# Mutating an antibody Fv against a DUF3168 protein

The antibody covered a largely helical face of a DUF3168 domain-containing protein from Cytophagaceae, along with adjoining strand and loop residues. This surface mixed hydrophobic patches with charged side chains and exposed backbone.

Target: MKKTPLDILTILYKLLFASSLKTAITGSVYKQKRPTGSVLEDVVVNSLPVSGDQLQRGAGNVNIYVPDLLETVAGTELRIVDTARLKVLAELAVPLLTEFNCQQYRFWLGPTDVFEEPDTGQTYLNFRIEFQFFP

Starting Fv: VH: QVQLQESGPGLVKPSQTLSLTCSFSGFSLENDDTALGWIRQPSGKGLEWLAHILDELLPLYNPSLKSRLTISKDTSKNQVSLKITSVTAADTAVYFCARRDLDDQTLDSWGQGTLVTVSS VL: DIQMTQSTSSLSASVGDRVTITCRASQSVLFFLNWYQQKPGKAVKLLIYWTSNLQSGVPSRFSGSGSGTDYTLTISSLQQEDFATYFCQQYEGLPLTFGQGTKLEIK

Predicted complex (target, then binder):
Amino acid sequence: MKKTPLDILTILYKLLFASSLKTAITGSVYKQKRPTGSVLEDVVVNSLPVSGDQLQRGAGNVNIYVPDLLETVAGTELRIVDTARLKVLAELAVPLLTEFNCQQYRFWLGPTDVFEEPDTGQTYLNFRIEFQFFP
Amino acid sequence: QVQLQESGPGLVKPSQTLSLTCSFSGFSLENDDTALGWIRQPSGKGLEWLAHILDELLPLYNPSLKSRLTISKDTSKNQVSLKITSVTAADTAVYFCARRDLDDQTLDSWGQGTLVTVSS
Amino acid sequence: DIQMTQSTSSLSASVGDRVTITCRASQSVLFFLNWYQQKPGKAVKLLIYWTSNLQSGVPSRFSGSGSGTDYTLTISSLQQEDFATYFCQQYEGLPLTFGQGTKLEIK
Repeated sequence: MKKTPLDILTILYKLLFASSLKTAITGSVYKQKRPTGSVLEDVVVNSLPVSGDQLQRGAGNVNIYVPDLLETVAGTELRIVDTARLKVLAELAVPLLTEFNCQQYRFWLGPTDVFEEPDTGQTYLNFRIEFQFFP
Repeated sequence: QVQLQESGPGLVKPSQTLSLTCSFSGFSLENDDTALGWIRQPSGKGLEWLAHILDELLPLYNPSLKSRLTISKDTSKNQVSLKITSVTAADTAVYFCARRDLDDQTLDSWGQGTLVTVSS
Repeated sequence: DIQMTQSTSSLSASVGDRVTITCRASQSVLFFLNWYQQKPGKAVKLLIYWTSNLQSGVPSRFSGSGSGTDYTLTISSLQQEDFATYFCQQYEGLPLTFGQGTKLEIK
């Protein structure tokens, strides 16, 4: 049965929702979008297109949001990445996302990156997850 | 009211496949916050987690047994099943099904268990 | 795999006693730890989750504490119905793993 981006979304969402990462964060795990303006630690899962081939390939993203730290230096307030908190959450996430194999598909961890979210004063850690589905 | 009932063969010969069924009521496995899984206990020993199923595309297994385990669900019958291939005497145990609450990460409701003995 | 060790397999105690059951993890489980009670012929019962949260319907004489690798279940004044086997269980990661159990017996 052919797979769609909704299958990737479901797999990643349920995997993360069922994990200690979900328990550890101040917010929650969301499909596609988190609540507008959230300043909580949230996990957001999305999916990219899935190929139409017999050996279908696709990808998803897992984004972990953490509020920046505020530090005052010479009377100036600075927003600084909370690297310690991001590392703690990454340690819970990486074992879940590194690799998975079953009869119907496999996934593995692709590139990771760190991005600013200035609208909420946060930083998010991005995990790209690569998928291959078996006929 | 949440209820879980295990059903199994009682006696299985070595090298055969052990098949177990958990019939449940009072909750839905279509909810995102709920899963169902299997735990076993050899006589006089501790508990061993075997598997749980989060989705038809996301069965999760204990790695030490993964090659021999298959978990599946039948939503129309409110049942979850477990198969264990190539059984030996080491697979003799009481087998429990349990509901996993994914919000709190607990096994918050358990069946009473079914004894399976592997003997020639 | 994270191994959970309950170093005491059996404890003898009397009604009214304060009882402490310990559980040690082979690595930090970051408070991701639950406690269960098992009596013969009965369904296993959840007592404590997230190290210290009391499950609904569980008497307040039960409490949990700990951090890192070391966790405890405490029964402040033992009752007749508390004689059972107690298991810790970690969920920091998969596989979910249990301690081997501590059987609490009447003295």

All structures and binding effects here were inferred by computation, not observed in experiments. Antibody residues are marked HC (heavy chain) or LC (light chain), and unmarked residues belong to the target. Numbering runs sequentially along each chain.

## Candidate 1: HC Gln105Asn, LC Glu92Lys

HC Gln105 had hydrogen-bonded to the Phe17 backbone and rested against Ala18. LC Glu92 had touched Leu92 and bonded through its backbone to Ser20. In this variant, predicted recognition of the target was better than at the start, and it became the current lead.

HC Asn105 bonded to Thr23 and the Ser19 backbone, and HC Leu102 gained a backbone hydrogen bond to Lys22. LC Lys92 kept the old contacts and added a salt bridge to Glu91. Reversing the charge beside that acid plausibly helped, although neither mutation was tested alone.

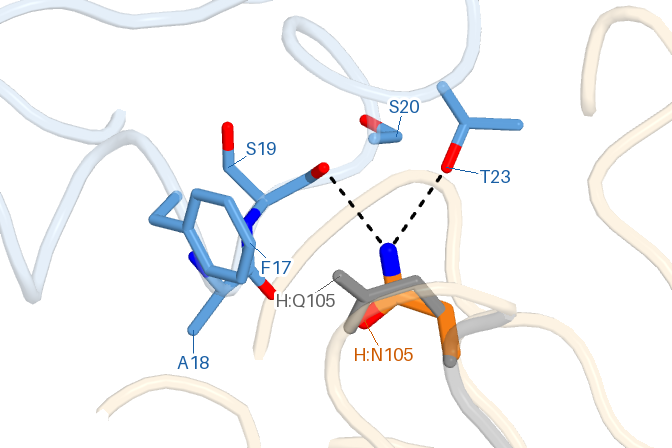
HC Gln105Asn (old side chain gray, new orange) is shown with target Phe17, Ala18, Ser19 and Thr23 (blue). Dashes in these pictures mark polar contacts in a single prediction; the description keeps to bonds found in a majority of the models.

## Candidate 2: HC Leu57Lys, HC Leu60Glu

HC Leu57 had lain against Lys3, Asp7, Ile11 and Gln104, with a backbone bond to Tyr105, while HC Leu60 covered Phe100. Predicted affinity declined steeply from the current lead, which was kept.

No reliable complex emerged. Putting charges against Ile11 and Phe100 probably spoiled hydrophobic packing.

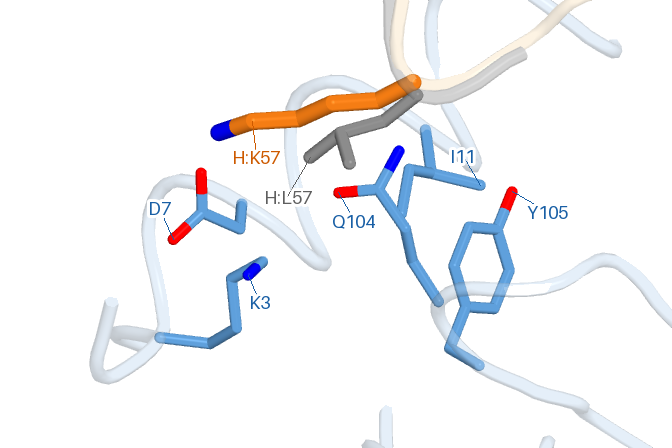
HC Leu57Lys is overlaid on the earlier complex near Lys3, Asp7 and Ile11.

## Candidate 3: HC Asp55Ile, HC Arg100Ala, LC Leu30Phe, LC Tyr91Pro

HC Asp55 had formed a salt bridge with Lys14, and HC Arg100 had bonded to the Ala18 backbone. LC Leu30 had grazed Glu91 and Leu92, and LC Tyr91 had brushed Ser20 and Thr23. The set was predicted to be strongly affinity-lowering and was dropped.

The antibody's placement was uncertain. Losing two polar anchors, or distorting a loop with proline, could have been responsible.

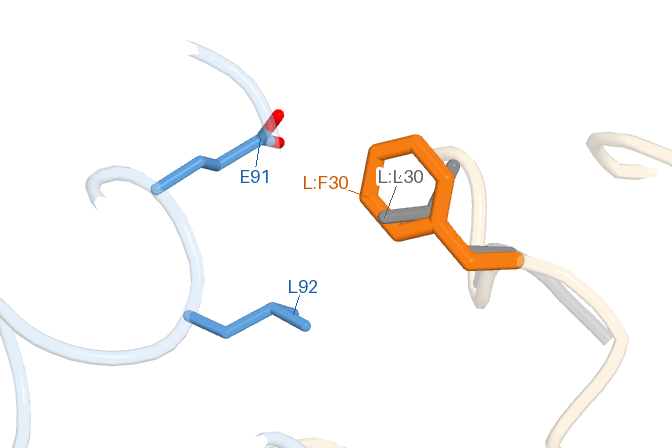
LC Leu30Phe is overlaid on the earlier complex beside Glu91 and Leu92.

## Candidate 4: HC Asp55Gln, HC Leu57Lys

HC Asp55 had paired with Lys14, and HC Leu57 had covered the Ile11 patch. Modelled recognition was far poorer, so the current lead stayed.

No dependable binding geometry was found. Neutralizing an acid and adding a lysine likely suited the neighborhood of Lys3 and Lys14 poorly.

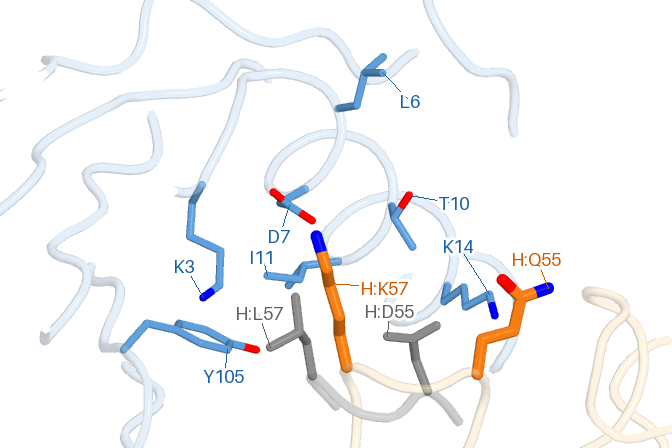
HC Asp55Gln and HC Leu57Lys are overlaid on the earlier complex near Lys3, Ile11 and Lys14.

## Candidate 5: HC Asp103Glu, LC Leu30Asp

HC Asp103 had held Lys22 through a salt bridge and a backbone bond, while LC Leu30 just reached Glu91 and Leu92. Computed affinity showed no real departure from the current lead, which was retained.

HC Glu103 kept only the backbone bond, and LC Asp30 made no lasting contact. Elsewhere, HC Asp32 paired with Lys31 and HC Leu57 packed against Tyr105. The Lys22 salt bridge seemed dispensable, or else compensated.

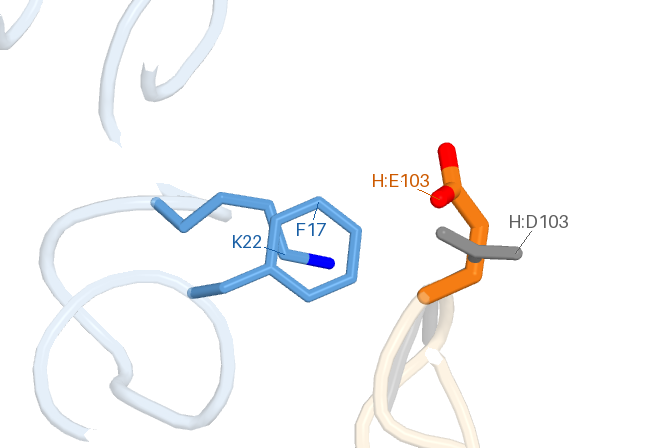
HC Asp103Glu is shown with Phe17 and Lys22.

## Candidate 6: HC Asp103Asn, LC Tyr91Trp

HC Asp103 had engaged Lys22, and LC Tyr91 had only skimmed Ser20 and Thr23. The pair was predicted to be affinity-enhancing and was carried forward.

LC Trp91 packed against both residues, and HC Asn103 kept the backbone bond without the salt bridge. HC Asn105 traded its hydrogen bonds for one to the Ala18 backbone, while LC Phe32 lost Leu92. The larger indole ring may have filled the interface better, though its contribution was not isolated.

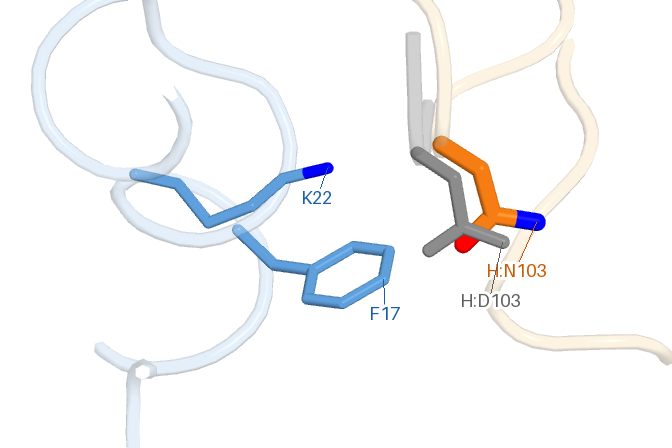
HC Asp103Asn is shown beside Phe17 and Lys22.

## Candidate 7: HC Leu57Ile, HC Asn103Ile

HC Leu57 had contacted Lys3, Ile11, Gln104 and Tyr105, and HC Asn103 had bonded to Lys22. Predicted recognition was intact but no better, and the current lead stood.

HC Ile57 met Asp7 and Ile11, HC Ile103 met Phe17, and both kept their backbone bonds. HC Asn105 lost its bond to Ala18. Isoleucine apparently preserved enough hydrophobic packing at HC 57, and a backbone bond needs no particular side chain.

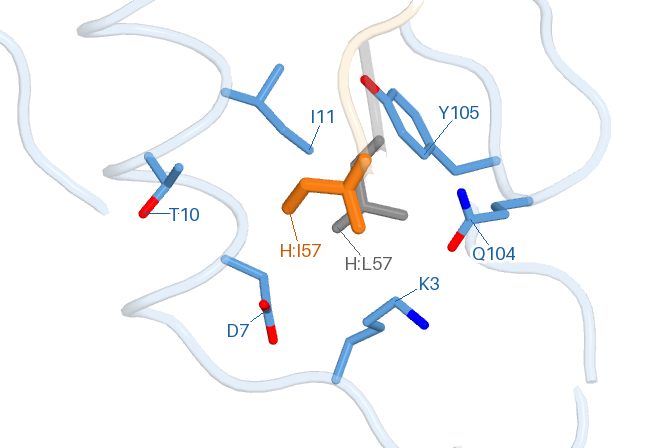
HC Leu57Ile is shown with Asp7, Ile11 and Tyr105.

## Candidate 8: HC Asp32Lys, HC Leu54Ile, HC Leu60Val, HC Leu102Phe

HC Asp32 had by now paired with Lys14. HC Leu54 had touched Ala18, HC Leu60 had covered Phe100, and HC Leu102 had contacted Phe17, Ala18 and Lys22. Expected affinity fell far below that of the current lead, and the candidate was discarded.

Its contacts could not be assigned reliably. Repulsion from Lys14 was a plausible cause, as was reshaping three packing residues at once.

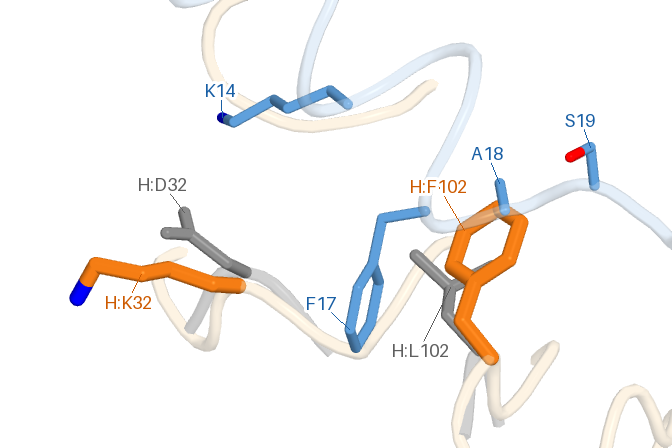
HC Asp32Lys and HC Leu102Phe are overlaid on the earlier complex near Lys14, Phe17 and Ala18.

## Candidate 9: HC Leu36Val, HC Pro59Lys, LC Val29Ile, LC Leu30Tyr

HC Pro59 had rested on Cys102, and LC Leu30 had grazed Leu92. The other two residues had no stable target contact. The combination was modelled as affinity-enhancing and became the current lead.

LC Tyr30 packed against Val88 and Glu91 and hydrogen-bonded to Glu91, while LC Phe32 regained Leu92. HC Lys59 only brushed Phe100, and HC Val36 and LC Ile29 stayed off the target. HC Leu57 lost Gln104, and HC Asn105 lost its Ala18 bond. Tyrosine's reach and hydroxyl offered the likeliest explanation, but all four mutations came together.

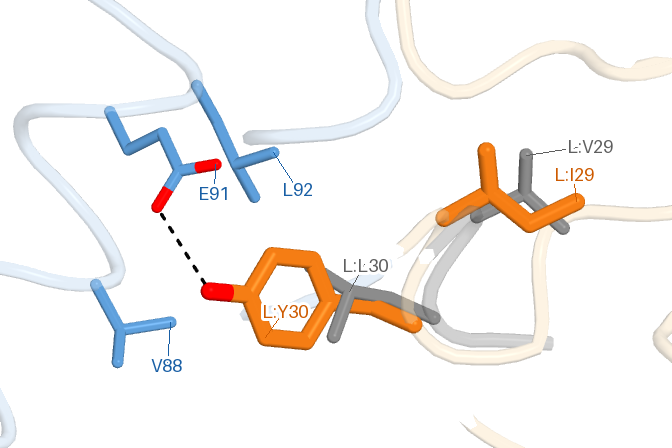
LC Leu30Tyr and LC Val29Ile are shown with Val88, Glu91 and Leu92.

## Candidate 10: LC Asn53Lys, LC Gly93Thr

Neither original residue had touched the target consistently. Predicted recognition was essentially unchanged, and the mutations were not kept. The replacements also found no partner, which probably explained the neutral result.

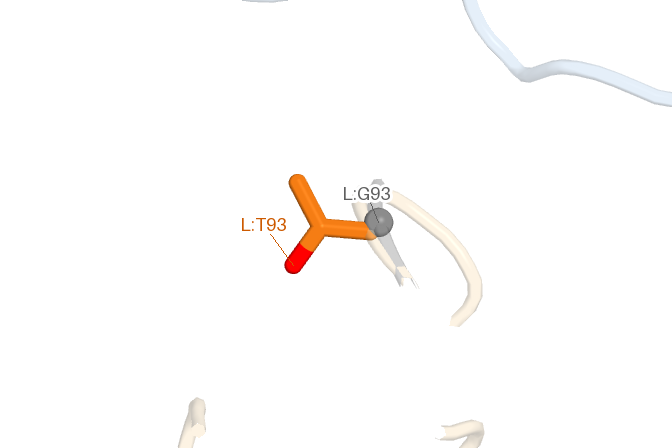
LC Gly93Thr is shown with no target residue close enough to draw.

## Candidate 11: HC Lys59Trp, LC Trp50Ile

HC Lys59 had brushed Phe100, and LC Trp50 had lain against Thr23. Predicted affinity declined from the current lead, which remained in place.

HC Trp59 reached Cys102, but LC Ile50 scarcely met Thr23. Losing aromatic cover there may have outweighed the new contact.

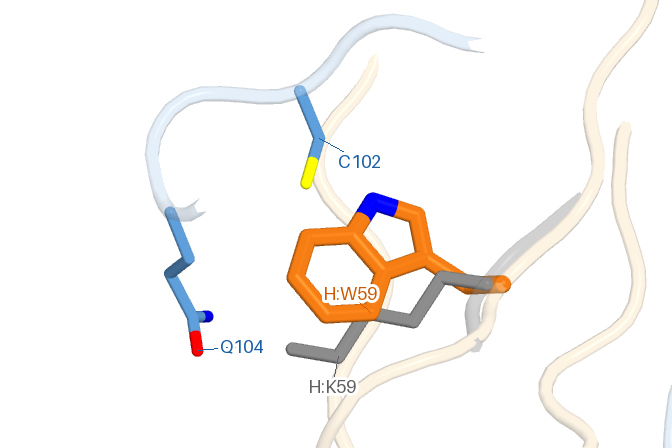
HC Lys59Trp is shown with Cys102 and Gln104.

## Candidate 12: HC Asp32Pro, HC Leu54Ile, HC Leu58Ile, HC Leu102Asp

HC Asp32 had paired with Lys14, and HC Leu54 had touched Ala18. HC Leu58 had covered Lys14, Leu15 and Phe100, while HC Leu102 contacted Phe17, Ala18 and Lys22. The set was computed to be strongly affinity-lowering and was rejected.

No trustworthy arrangement resulted. Removing a salt bridge and placing a carboxylate against Phe17 were both plausible liabilities.

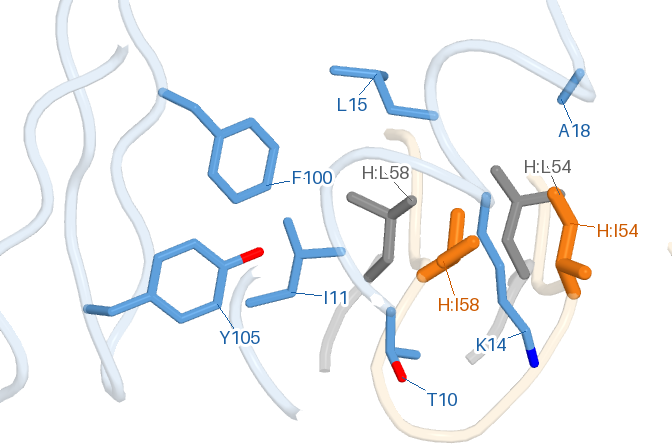
HC Leu58Ile and HC Leu54Ile are overlaid on the earlier complex near Lys14, Leu15, Ala18 and Phe100.

## Candidate 13: HC Glu56Asp, HC Asp104Thr, LC Trp91Tyr, LC Lys92Gln

HC Glu56 had grazed Gln104, and HC Asp104 had lacked a steady partner. LC Trp91 had covered Ser20 and Thr23, while LC Lys92 engaged Ser20, Glu91 and Leu92. Modelled recognition was poorer, and the current lead was kept.

LC Gln92 retained only the backbone bond to Ser20, whereas contacts at the other mutated positions were unchanged. Both HC backbone bonds to Lys22 disappeared, and LC Tyr30 lost Val88, although HC Leu54 and HC Asn105 gained bonds to Lys14 and Ser19, respectively. Losing the Glu91 salt bridge likely contributed.

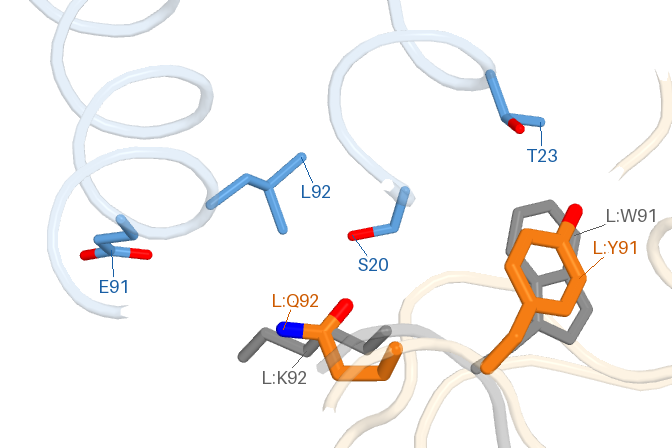
LC Lys92Gln and LC Trp91Tyr are shown with Ser20, Thr23, Glu91 and Leu92.

## Candidate 14: HC Asn31Thr, LC Phe32Leu

HC Asn31 had made no persistent contact, while LC Phe32 spanned Ser20, Thr23, Ala24 and Leu92. Computed affinity dropped below that of the current lead, so neither mutation was adopted.

HC Thr31 remained unengaged, and HC Asn105 gained a bond to the Ser19 backbone. LC Leu32 lost Ala24 and Leu92, suggesting that leucine was too small to bridge the two helices.

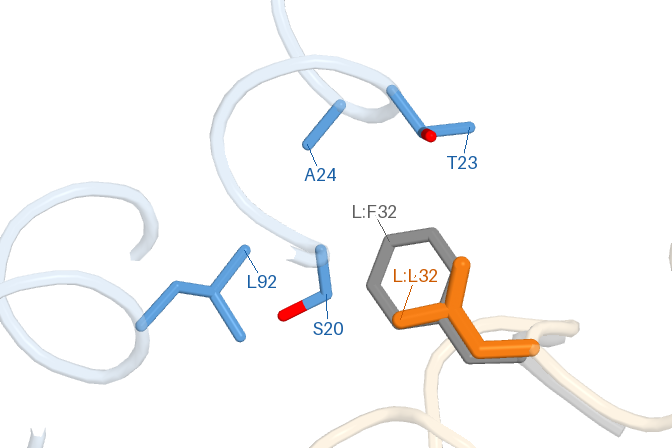
LC Phe32Leu is shown with Ser20, Thr23, Ala24 and Leu92.

## Candidate 15: HC Asn31Ile, LC Asn53Lys

Neither asparagine had held a target contact. The pair was predicted to be affinity-preserving, and the current lead stayed. Neither new side chain engaged the target, consistent with both positions being peripheral.

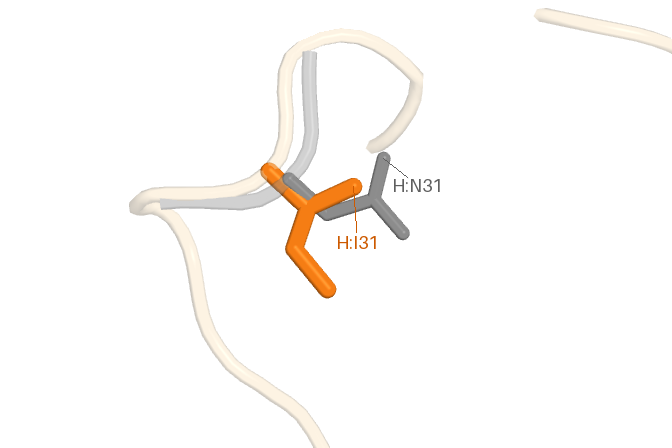
HC Asn31Ile is shown with no target residue near enough to include.

## Candidate 16: HC Asn103Trp, LC Phe32His

HC Asn103 had bonded through its backbone to Lys22, and LC Phe32 had covered Ser20, Thr23, Ala24 and Leu92. Predicted recognition was far poorer, and the candidate was dropped.

The complex could not be modelled with confidence. Histidine may have been too small and polar for its patch, or tryptophan too bulky near Lys22.

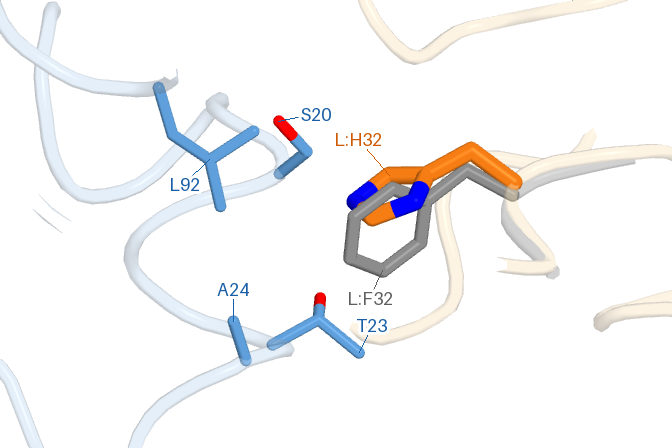
LC Phe32His is overlaid on the earlier complex near Ser20, Thr23, Ala24 and Leu92.

## The resulting design

Candidate 9 was the best overall, with a confidently modelled interface and far better predicted binding than the start. It carried HC Leu36Val, HC Pro59Lys, HC Asp103Asn, HC Gln105Asn, LC Val29Ile, LC Leu30Tyr, LC Tyr91Trp and LC Glu92Lys.

Final Fv: VH: QVQLQESGPGLVKPSQTLSLTCSFSGFSLENDDTAVGWIRQPSGKGLEWLAHILDELLKLYNPSLKSRLTISKDTSKNQVSLKITSVTAADTAVYFCARRDLNDNTLDSWGQGTLVTVSS VL: DIQMTQSTSSLSASVGDRVTITCRASQSIYFFLNWYQQKPGKAVKLLIYWTSNLQSGVPSRFSGSGSGTDYTLTISSLQQEDFATYFCQQWKGLPLTFGQGTKLEIK

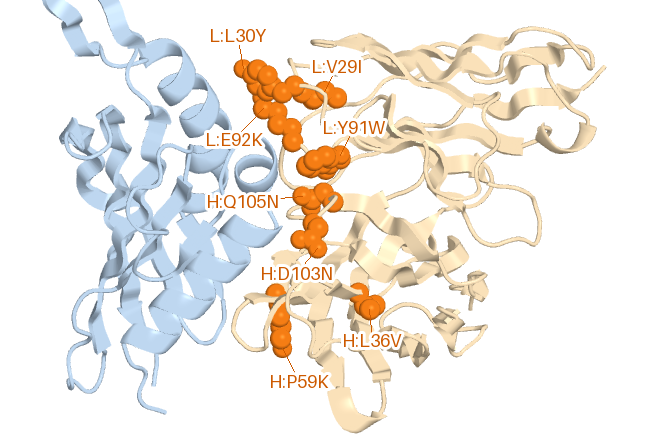
The whole final complex is shown with the target pale blue, the binder pale orange and the mutated side chains as orange spheres.

## What the target wants from a binder

Because mutations always came in groups, these preferences remain inferences. On the heavy chain, the predictions favored acids at HC 32 and HC 55 beside Lys14, and HC Arg100 against the Ala18 backbone. They also favored leucines at HC 54, 57, 58, 60 and 102 over Ile11, Leu15, Phe17, Ala18 and Phe100, with isoleucine tolerated at HC 57. HC 103 bonded through its backbone and accepted several medium-sized side chains.

On the light chain, they favored large aromatics at LC 32, 50 and 91 around Thr23, with LC Tyr30 and LC Lys92 addressing Glu91. They disfavored designs that put charges in place of the packing leucines, removed the charged partners of Lys14 or Glu91, or shrank the aromatics at LC 32 and LC 50.